# A nanobody against a Clostridiales dihydrofolate reductase

The nanobody covered a surface of dihydrofolate reductase, from a Clostridiales bacterium, made of a basic loop, strands bearing hydrophobic side chains, and a glutamate-rich helix. All structures and binding effects here were inferred by computation, not observed.

Target: MQQTEVHNMKAIAVIDQNRAIGSAGELLCRLPGDLVHFKKTTLGKTVIMGRKTLDSLPGGKPLPGRNTIVLSRKARLGRFYDDGSFSGFFLSSPEEVLAYIKNEIHGEEVFIAGGEQIYRLFLDQCDELILTELIHAFPDADSYFPEFRDQFILAEEGPLQEENGYRYRINRYRRS

Starting nanobody: EVQLVESGGGLVQAGGSLRLSCVASGISIKDHPMAWYRQPPGNERDWVATILFDAPLYADSVKGRFTVSRDNAKNTLYLQMNSLEPEDTATYYCWDRDTDIWGQGTLVTVSS

Computed backbone of the complex, before any changes:
């Protein structure tokens, strides 16, 4: 950990029993209730995601009501607007993202929303994880949430929920 | 032809100041996210500063010493470098994120 930390950064993810998050650029399964959870949790906040995660959202656009930063090394003319209001943009490096958060977000919650490379880049900066943990294992997964159990402890275990044939809990972890 | 041309580099003593300019031609850089990068001798390009619309962002190594700014009327991006250190020695590049155009660089050498 570097001497300067970004406070109030949190990862939000859906993971299976093996920490899988996706396959072939797609989500592992559809959980409308988890999408509601994601929308409620991140509303009015800053969300950081990679290009593949953006593309997996409905319409390939950020959800409205958030300040969405897409980390991509490729040039983009992308600014995102929500009903005429500015709602997001691209940055090209993890260092730019951290500088933006320090200078512009002023201690408000920031959510890391994936994918695998984005979680790996920012996990060490996170003080909390909000994980929708599926009681299932997807054998064909090719992307994963980083190992976290040696750095984070379970702080809150959510109730068992079931949707579309999948059982899951939404759990919160805090850095130990 | 779209070009970014950096200038203002040179030799300066430690503690000194330089101002770099990046003049754009063939495009307007108004409201473009733009950045300064630097490549120390024998090393990779490192991010230095970004002007994100109107908000400046700085790498930790230069914060408080460097200032990025833009003059839309002159279609020019600036980097004001104060309190220069030998570790700031590098070729400095201007980058326009919206077009993915880089300048050819300007050399800054900081002597002790």

Numbering runs sequentially along each chain, without an antibody scheme. Initially, the binder's CDR3 lay along the target loop near Ser72 and Ala75, and CDR1 reached target Arg79. CDR2 covered target Phe86, Phe89 and Leu91 and shared the helix with framework residues. Each mutant was built from, and compared with, the best design so far, called the working design.

## CDR3 and the neighbouring loops

The first mutant combined Y58F in CDR2 with R97M and D98K in CDR3. Predicted binding went down sharply, and no reliable pose emerged. Binder Arg97 had hydrogen-bonded to the backbone of target Ser72 and rested against Phe90, Leu91 and Ser92. Methionine cannot donate that bond, and Lys98 would bring positive charge near target Arg76. Binder Tyr58 had only grazed target Ala99.

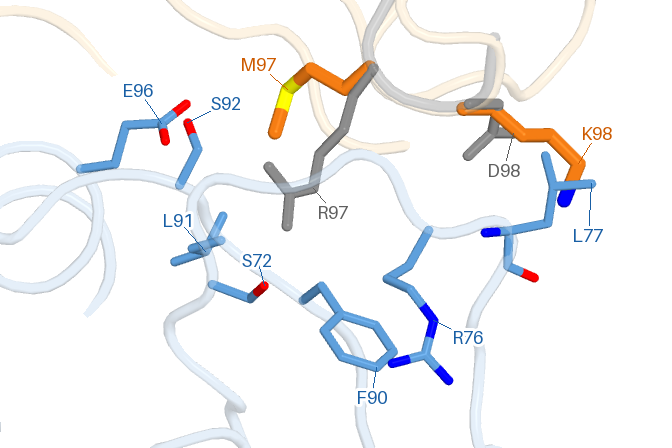
R97M and D98K near target Ser72, Arg76 and Phe90, with the designs superposed, old side chains gray, new ones orange and target residues blue. Only one of the repeated predictions is pictured each time, with dashes for its possible hydrogen bonds; some don't hold up in repeat predictions, and the text doesn't count them.

Given T50N in CDR2 and R97Y, the binder was predicted to bind far worse. Its placement became uncertain. Binder Thr50 had hydrogen-bonded to target Glu96, and asparagine, though polar, has a different reach. A rigid tyrosine ring may also have been unable to follow arginine's path to the target backbone.

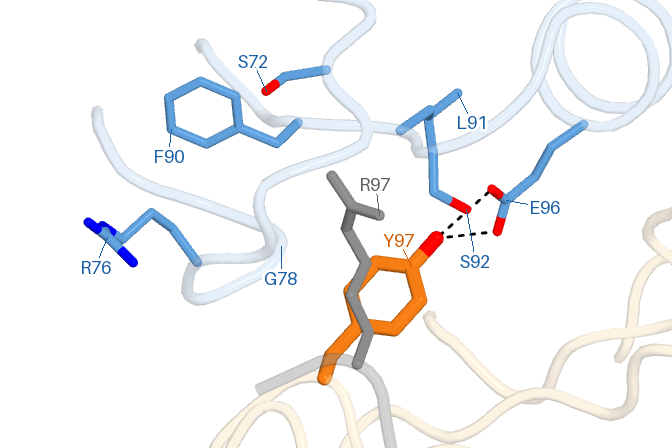
R97Y near target Ser72, Phe90 and Ser92.

The mutant with D31Y in CDR1 and D98E and D100N in CDR3 showed weaker predicted binding. Binder Asp31 had made a backbone hydrogen bond to target Arg79, Asp98 had brushed Arg76 and Leu77, and Asp100 had leaned on Ala75. No dependable pose remained to inspect, but removing two negative charges beside a basic loop may have mattered.

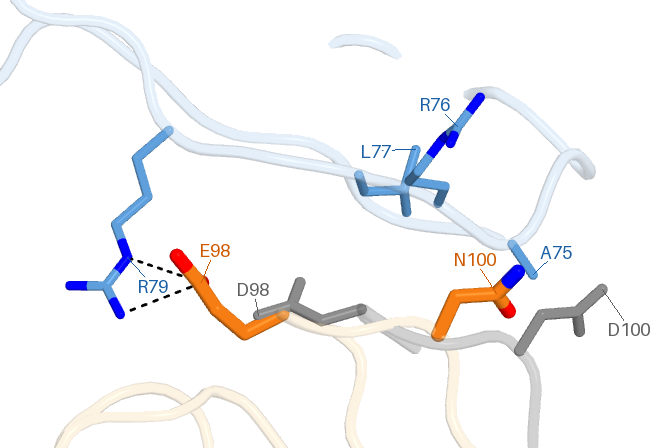
D98E and D100N beside target Ala75, Arg76, Leu77 and Arg79.

## CDR2 and the hydrophobic strands

With D31Y plus L52F and F53R in CDR2, the binder was computed to bind much less strongly. The model could not place it with confidence. Binder Leu52 had contacted target Phe89, Leu91 and Tyr100, where a ring might crowd. Binder Phe53 had lain against target Arg79, Phe86 and Phe89, an unpromising setting for another positive charge.

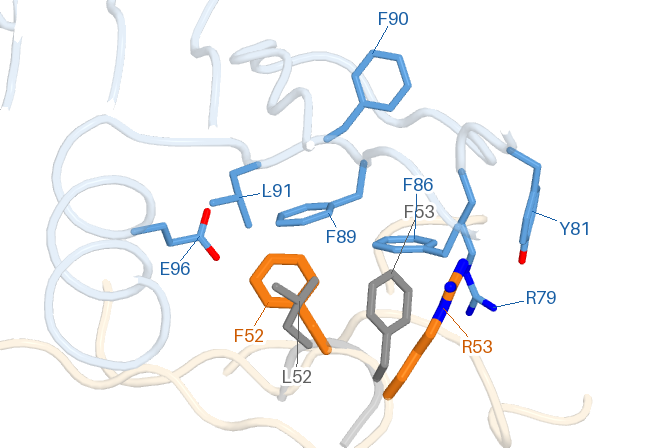
L52F and F53R near target Arg79, Phe86 and Phe89, with the designs superposed.

L52V and L57I, both in CDR2, likely made the nanobody a tighter binder, and this mutant became the working design. Val52 kept target Phe89 but gave up Leu91 and Tyr100. Ile57 kept target Ala99 and Tyr100 while exchanging Asn103 for Glu96. Binder Arg97 also gained a hydrogen bond to target Ser92. The compact, β-branched pair may have let the binder seat better.

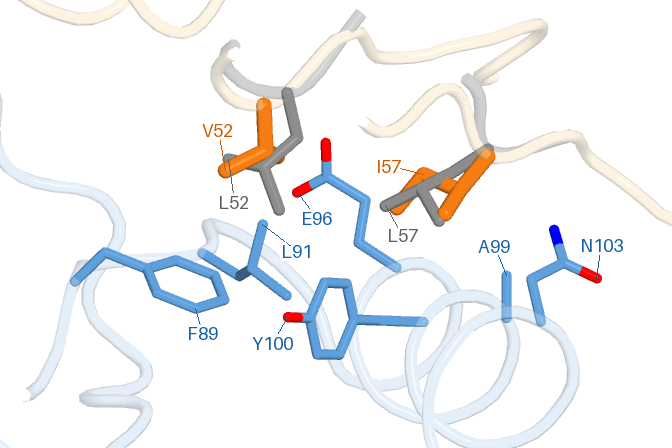
L52V and L57I against target Phe89, Glu96, Ala99 and Tyr100.

When the binder took on V52L, I57L and R97Q, its predicted engagement was impaired. Leu52 recovered its wider contacts, while Leu57 lost target Glu96. Gln97 bonded to the backbone of target Phe90, whereas arginine had bonded to Ser72, Lys74 and Ser92. Binder Pro33 gained contact with target Gly78, but the Asp31 bond to target Arg79 and the Ala55 contact with target Glu104 disappeared. Glutamine seemed a limited substitute, though the restored leucines may have contributed.

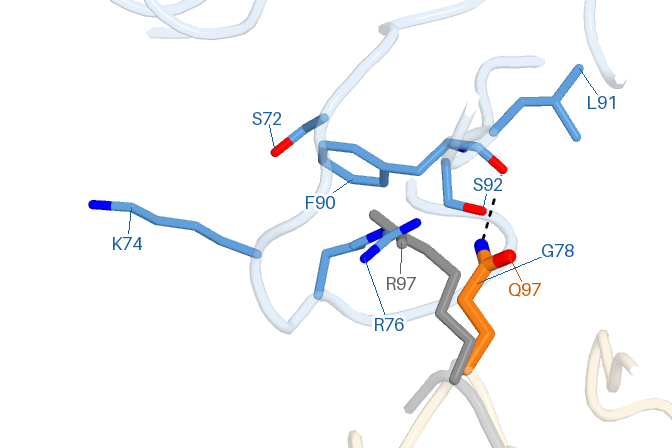
R97Q among target Ser72, Lys74, Phe90 and Ser92.

## The loops around the strand edge

For H32W in CDR1 with R97D and D98A, predicted binding fell steeply. No trustworthy pose was found. Binder His32 and Asp98 had touched the target only lightly, both near Arg79. Aspartate at 97 is short and cannot donate hydrogen bonds to backbone carbonyls, which plausibly disrupted the attachment to the target loop.

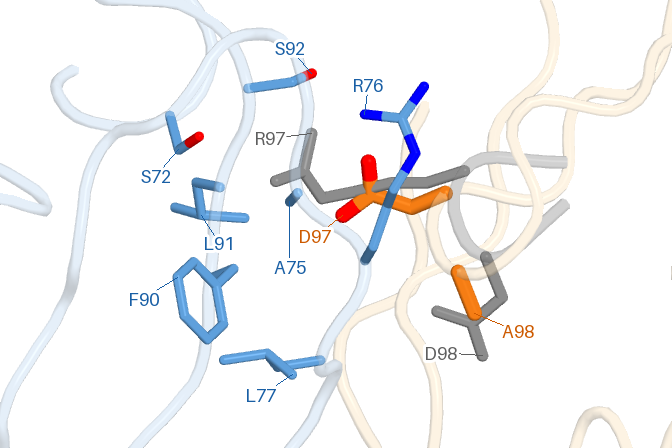
R97D and D98A near target Ser72, Arg76 and Phe90.

Given T50I and P56K in CDR2 together with D100E, the binder was expected to bind far worse. The pose was unresolved. Isoleucine lacks the hydroxyl that Thr50 had offered target Glu96. Binder Pro56 and Asp100 had only marginal contacts in this working design, although replacing proline could have loosened CDR2.

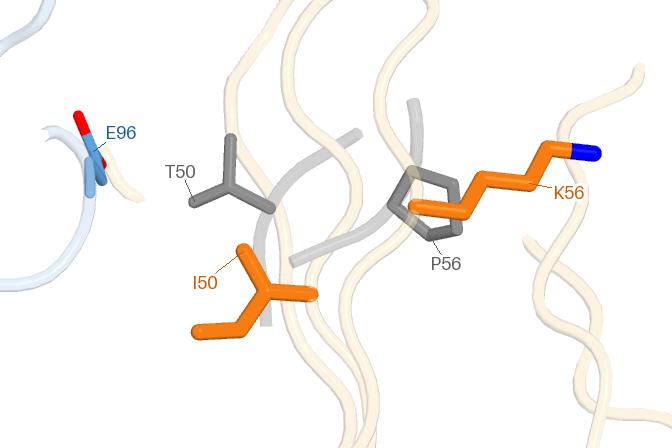
T50I and P56K with target Glu96.

The mutant carrying P33Q in CDR1, F53I in CDR2 and T99N in CDR3 showed stronger predicted binding and became the working design. Binder Pro33 had just skimmed target Arg79, whereas Gln33 hydrogen-bonded to the Phe90 backbone. Asn99 made a backbone hydrogen bond to target Arg76, where threonine had had no lasting contact. Ile53 retained only target Phe86. The new polar links may have outweighed the lost packing, but no change was tested alone.

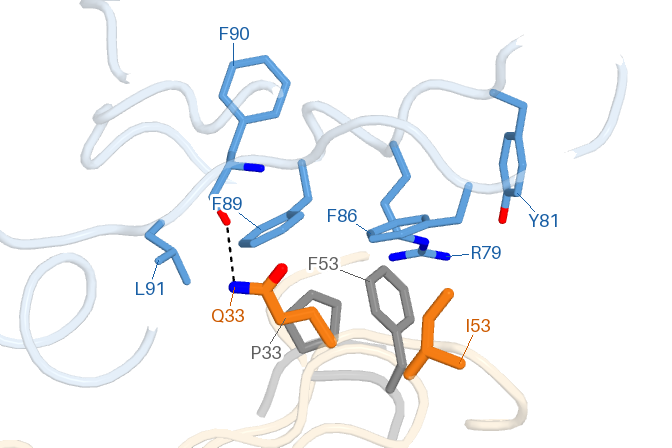
F53I and P33Q beside target Arg79, Phe86, Phe89 and Phe90.

## The helix and the basic loop

With S28N in CDR1, A55T in CDR2 and N99E, the binder was computed to bind more strongly, and all three changes were carried forward. The contacts did little to explain this. Position 28 stayed clear of the target, Thr55 met target Glu104 as alanine had, and Glu99 kept the backbone bond to target Arg76. Extra negative charge may have suited the basic loop.

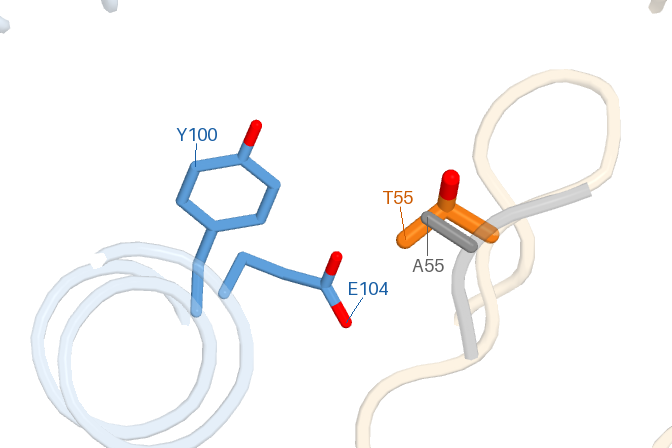
A55T near target Tyr100 and Glu104.

T55Y, I57N and D98I likely made the nanobody a much looser binder. It had no convincing pose. By now binder Ile57 sat against target Leu91, Glu96 and Tyr100, and Asp98 formed a salt bridge with target Arg79. The changes put a polar group on a largely nonpolar patch, removed that bridge's acid, and added bulk beside target Glu104. Any of these could have hurt.

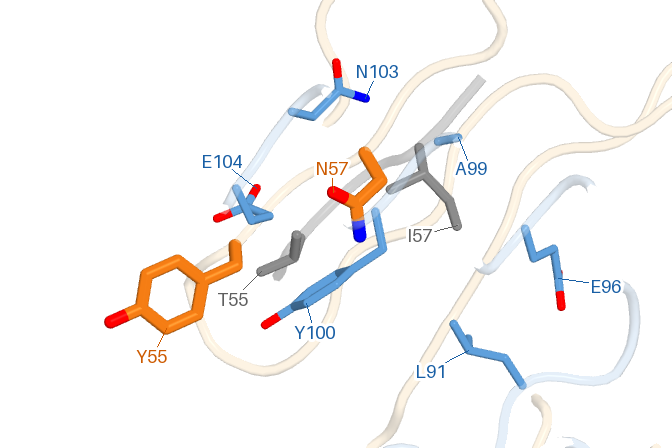
I57N and T55Y near target Leu91, Glu96, Tyr100 and Glu104.

When the binder took on R97I and E99Q, its predicted engagement was severely impaired, leaving no credible pose. Binder Arg97 had been hydrogen-bonding to target Ser72, Lys74, Arg76 and Ser92 while lying against Ala75 and Phe90. Isoleucine could keep main-chain bonds but none from its side chain, and Gln99 removed a negative charge near target Arg76.

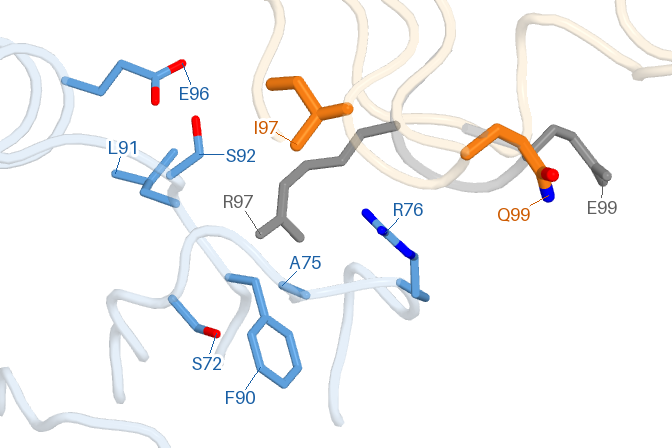
R97I and E99Q near target Ser72, Arg76, Phe90 and Ser92.

For D31Y, Q33I and D100Q, predicted binding dropped a long way. The binder's position was again indeterminate. Isoleucine could not reproduce the side-chain hydrogen bonding available to Gln33 at the target Phe90 backbone. The other changes neutralized binder Asp31, beside target Arg79, and Asp100, which had rested on target Ala75 and Arg76.

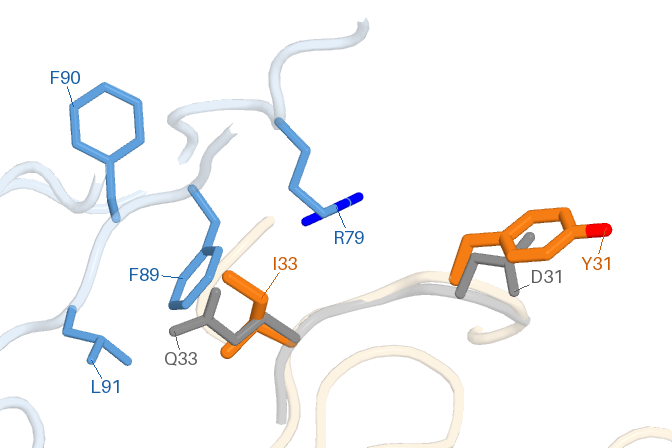
Q33I and D31Y near target Arg79 and Phe90, with the designs superposed.

Given P56M and D100L, the binder was predicted to bind far worse. Met56, like proline, hardly touched target Glu104. Leu100 left target Ala75 and Arg76 and merely grazed Arg73 and Lys74. Binder Arg97 lost Ala75, and both it and Glu99 lost their backbone bonds to target Arg76. Glu99 gained a salt bridge to Arg76, and binder Thr55 reached target Tyr100, but these apparently did not compensate for the loosened CDR3.

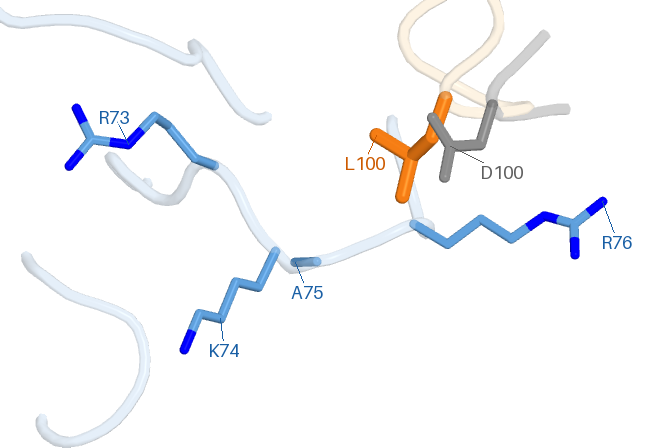
D100L beside target Arg73, Lys74, Ala75 and Arg76.

The V52L, T55A and E99S mutant showed weaker predicted binding. Leu52 added target Tyr100 to its Phe89 contact, and Ala55 still met target Glu104. Ser99, however, had no persistent contact, binder Arg97 lost target Ala75 and its main-chain bond to Arg76, and binder Asp100 also lost Arg76. Contact with the loop seemed to count for more than extra packing at 52.

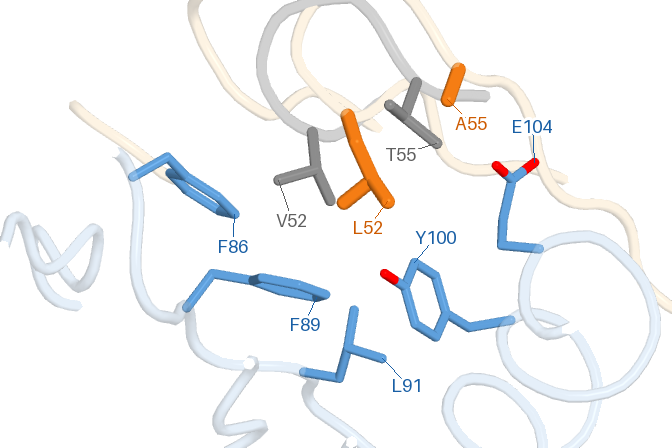
V52L and T55A near target Phe89, Tyr100 and Glu104.

With T55K, I57R and R97Y, the binder was computed to bind much less strongly. It was modelled in a different pose. Lys55 met target Leu43, Arg57 touched target Gly65 and bonded to the Ser85 backbone, and Tyr97 lay against target Pro58 and Lys61 through Pro64, bonding to the Lys61 backbone. Losing both Ile57's packing and Arg97's network probably undermined the original pose.

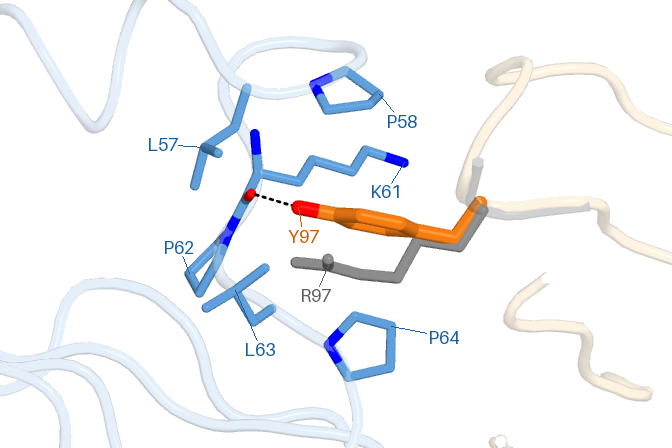
R97Y near target Pro58, Lys61, Pro62, Leu63 and Pro64, with the binders superposed.

## The whole interface

The best design carried S28N, P33Q, L52V, F53I, A55T, L57I and T99E. Its predicted binding was far better than the starting nanobody's, and its interface was modelled with confidence.

Final nanobody: EVQLVESGGGLVQAGGSLRLSCVASGINIKDHQMAWYRQPPGNERDWVATIVIDTPIYADSVKGRFTVSRDNAKNTLYLQMNSLEPEDTATYYCWDRDEDIWGQGTLVTVSS

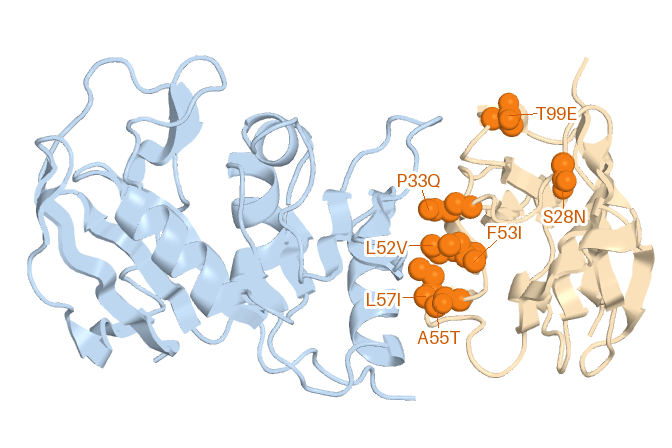
The final complex, with the target pale blue, the binder pale orange and side chains differing from the start as orange spheres.

The predictions favored a long hydrogen-bond donor, arginine, at binder position 97, linking the target's Ser72 loop to Phe90 and Ser92. Around it they favored acids, with binder Asp31, Asp98, Glu99 and Asp100 facing the loop that carries target Arg76 and Arg79. Binder Gln33 supplied a polar partner for the target Phe90 backbone.

Over the strands and helix, they favored compact branched side chains, namely binder Val52, Ile53 and Ile57, with Thr50 bonding to target Glu96 and Thr55 beside Glu104. Framework Trp47 lay on the helix, while Asp60 and Lys63 paired with target Lys102 and Asn103; these three were never varied.

Since changes always came in groups, individual preferences remain inferences. Taken together, the predictions argued against replacing binder Arg97 or Thr50, removing acids beside the basic loop, or putting bulky rings or positive charges into CDR2.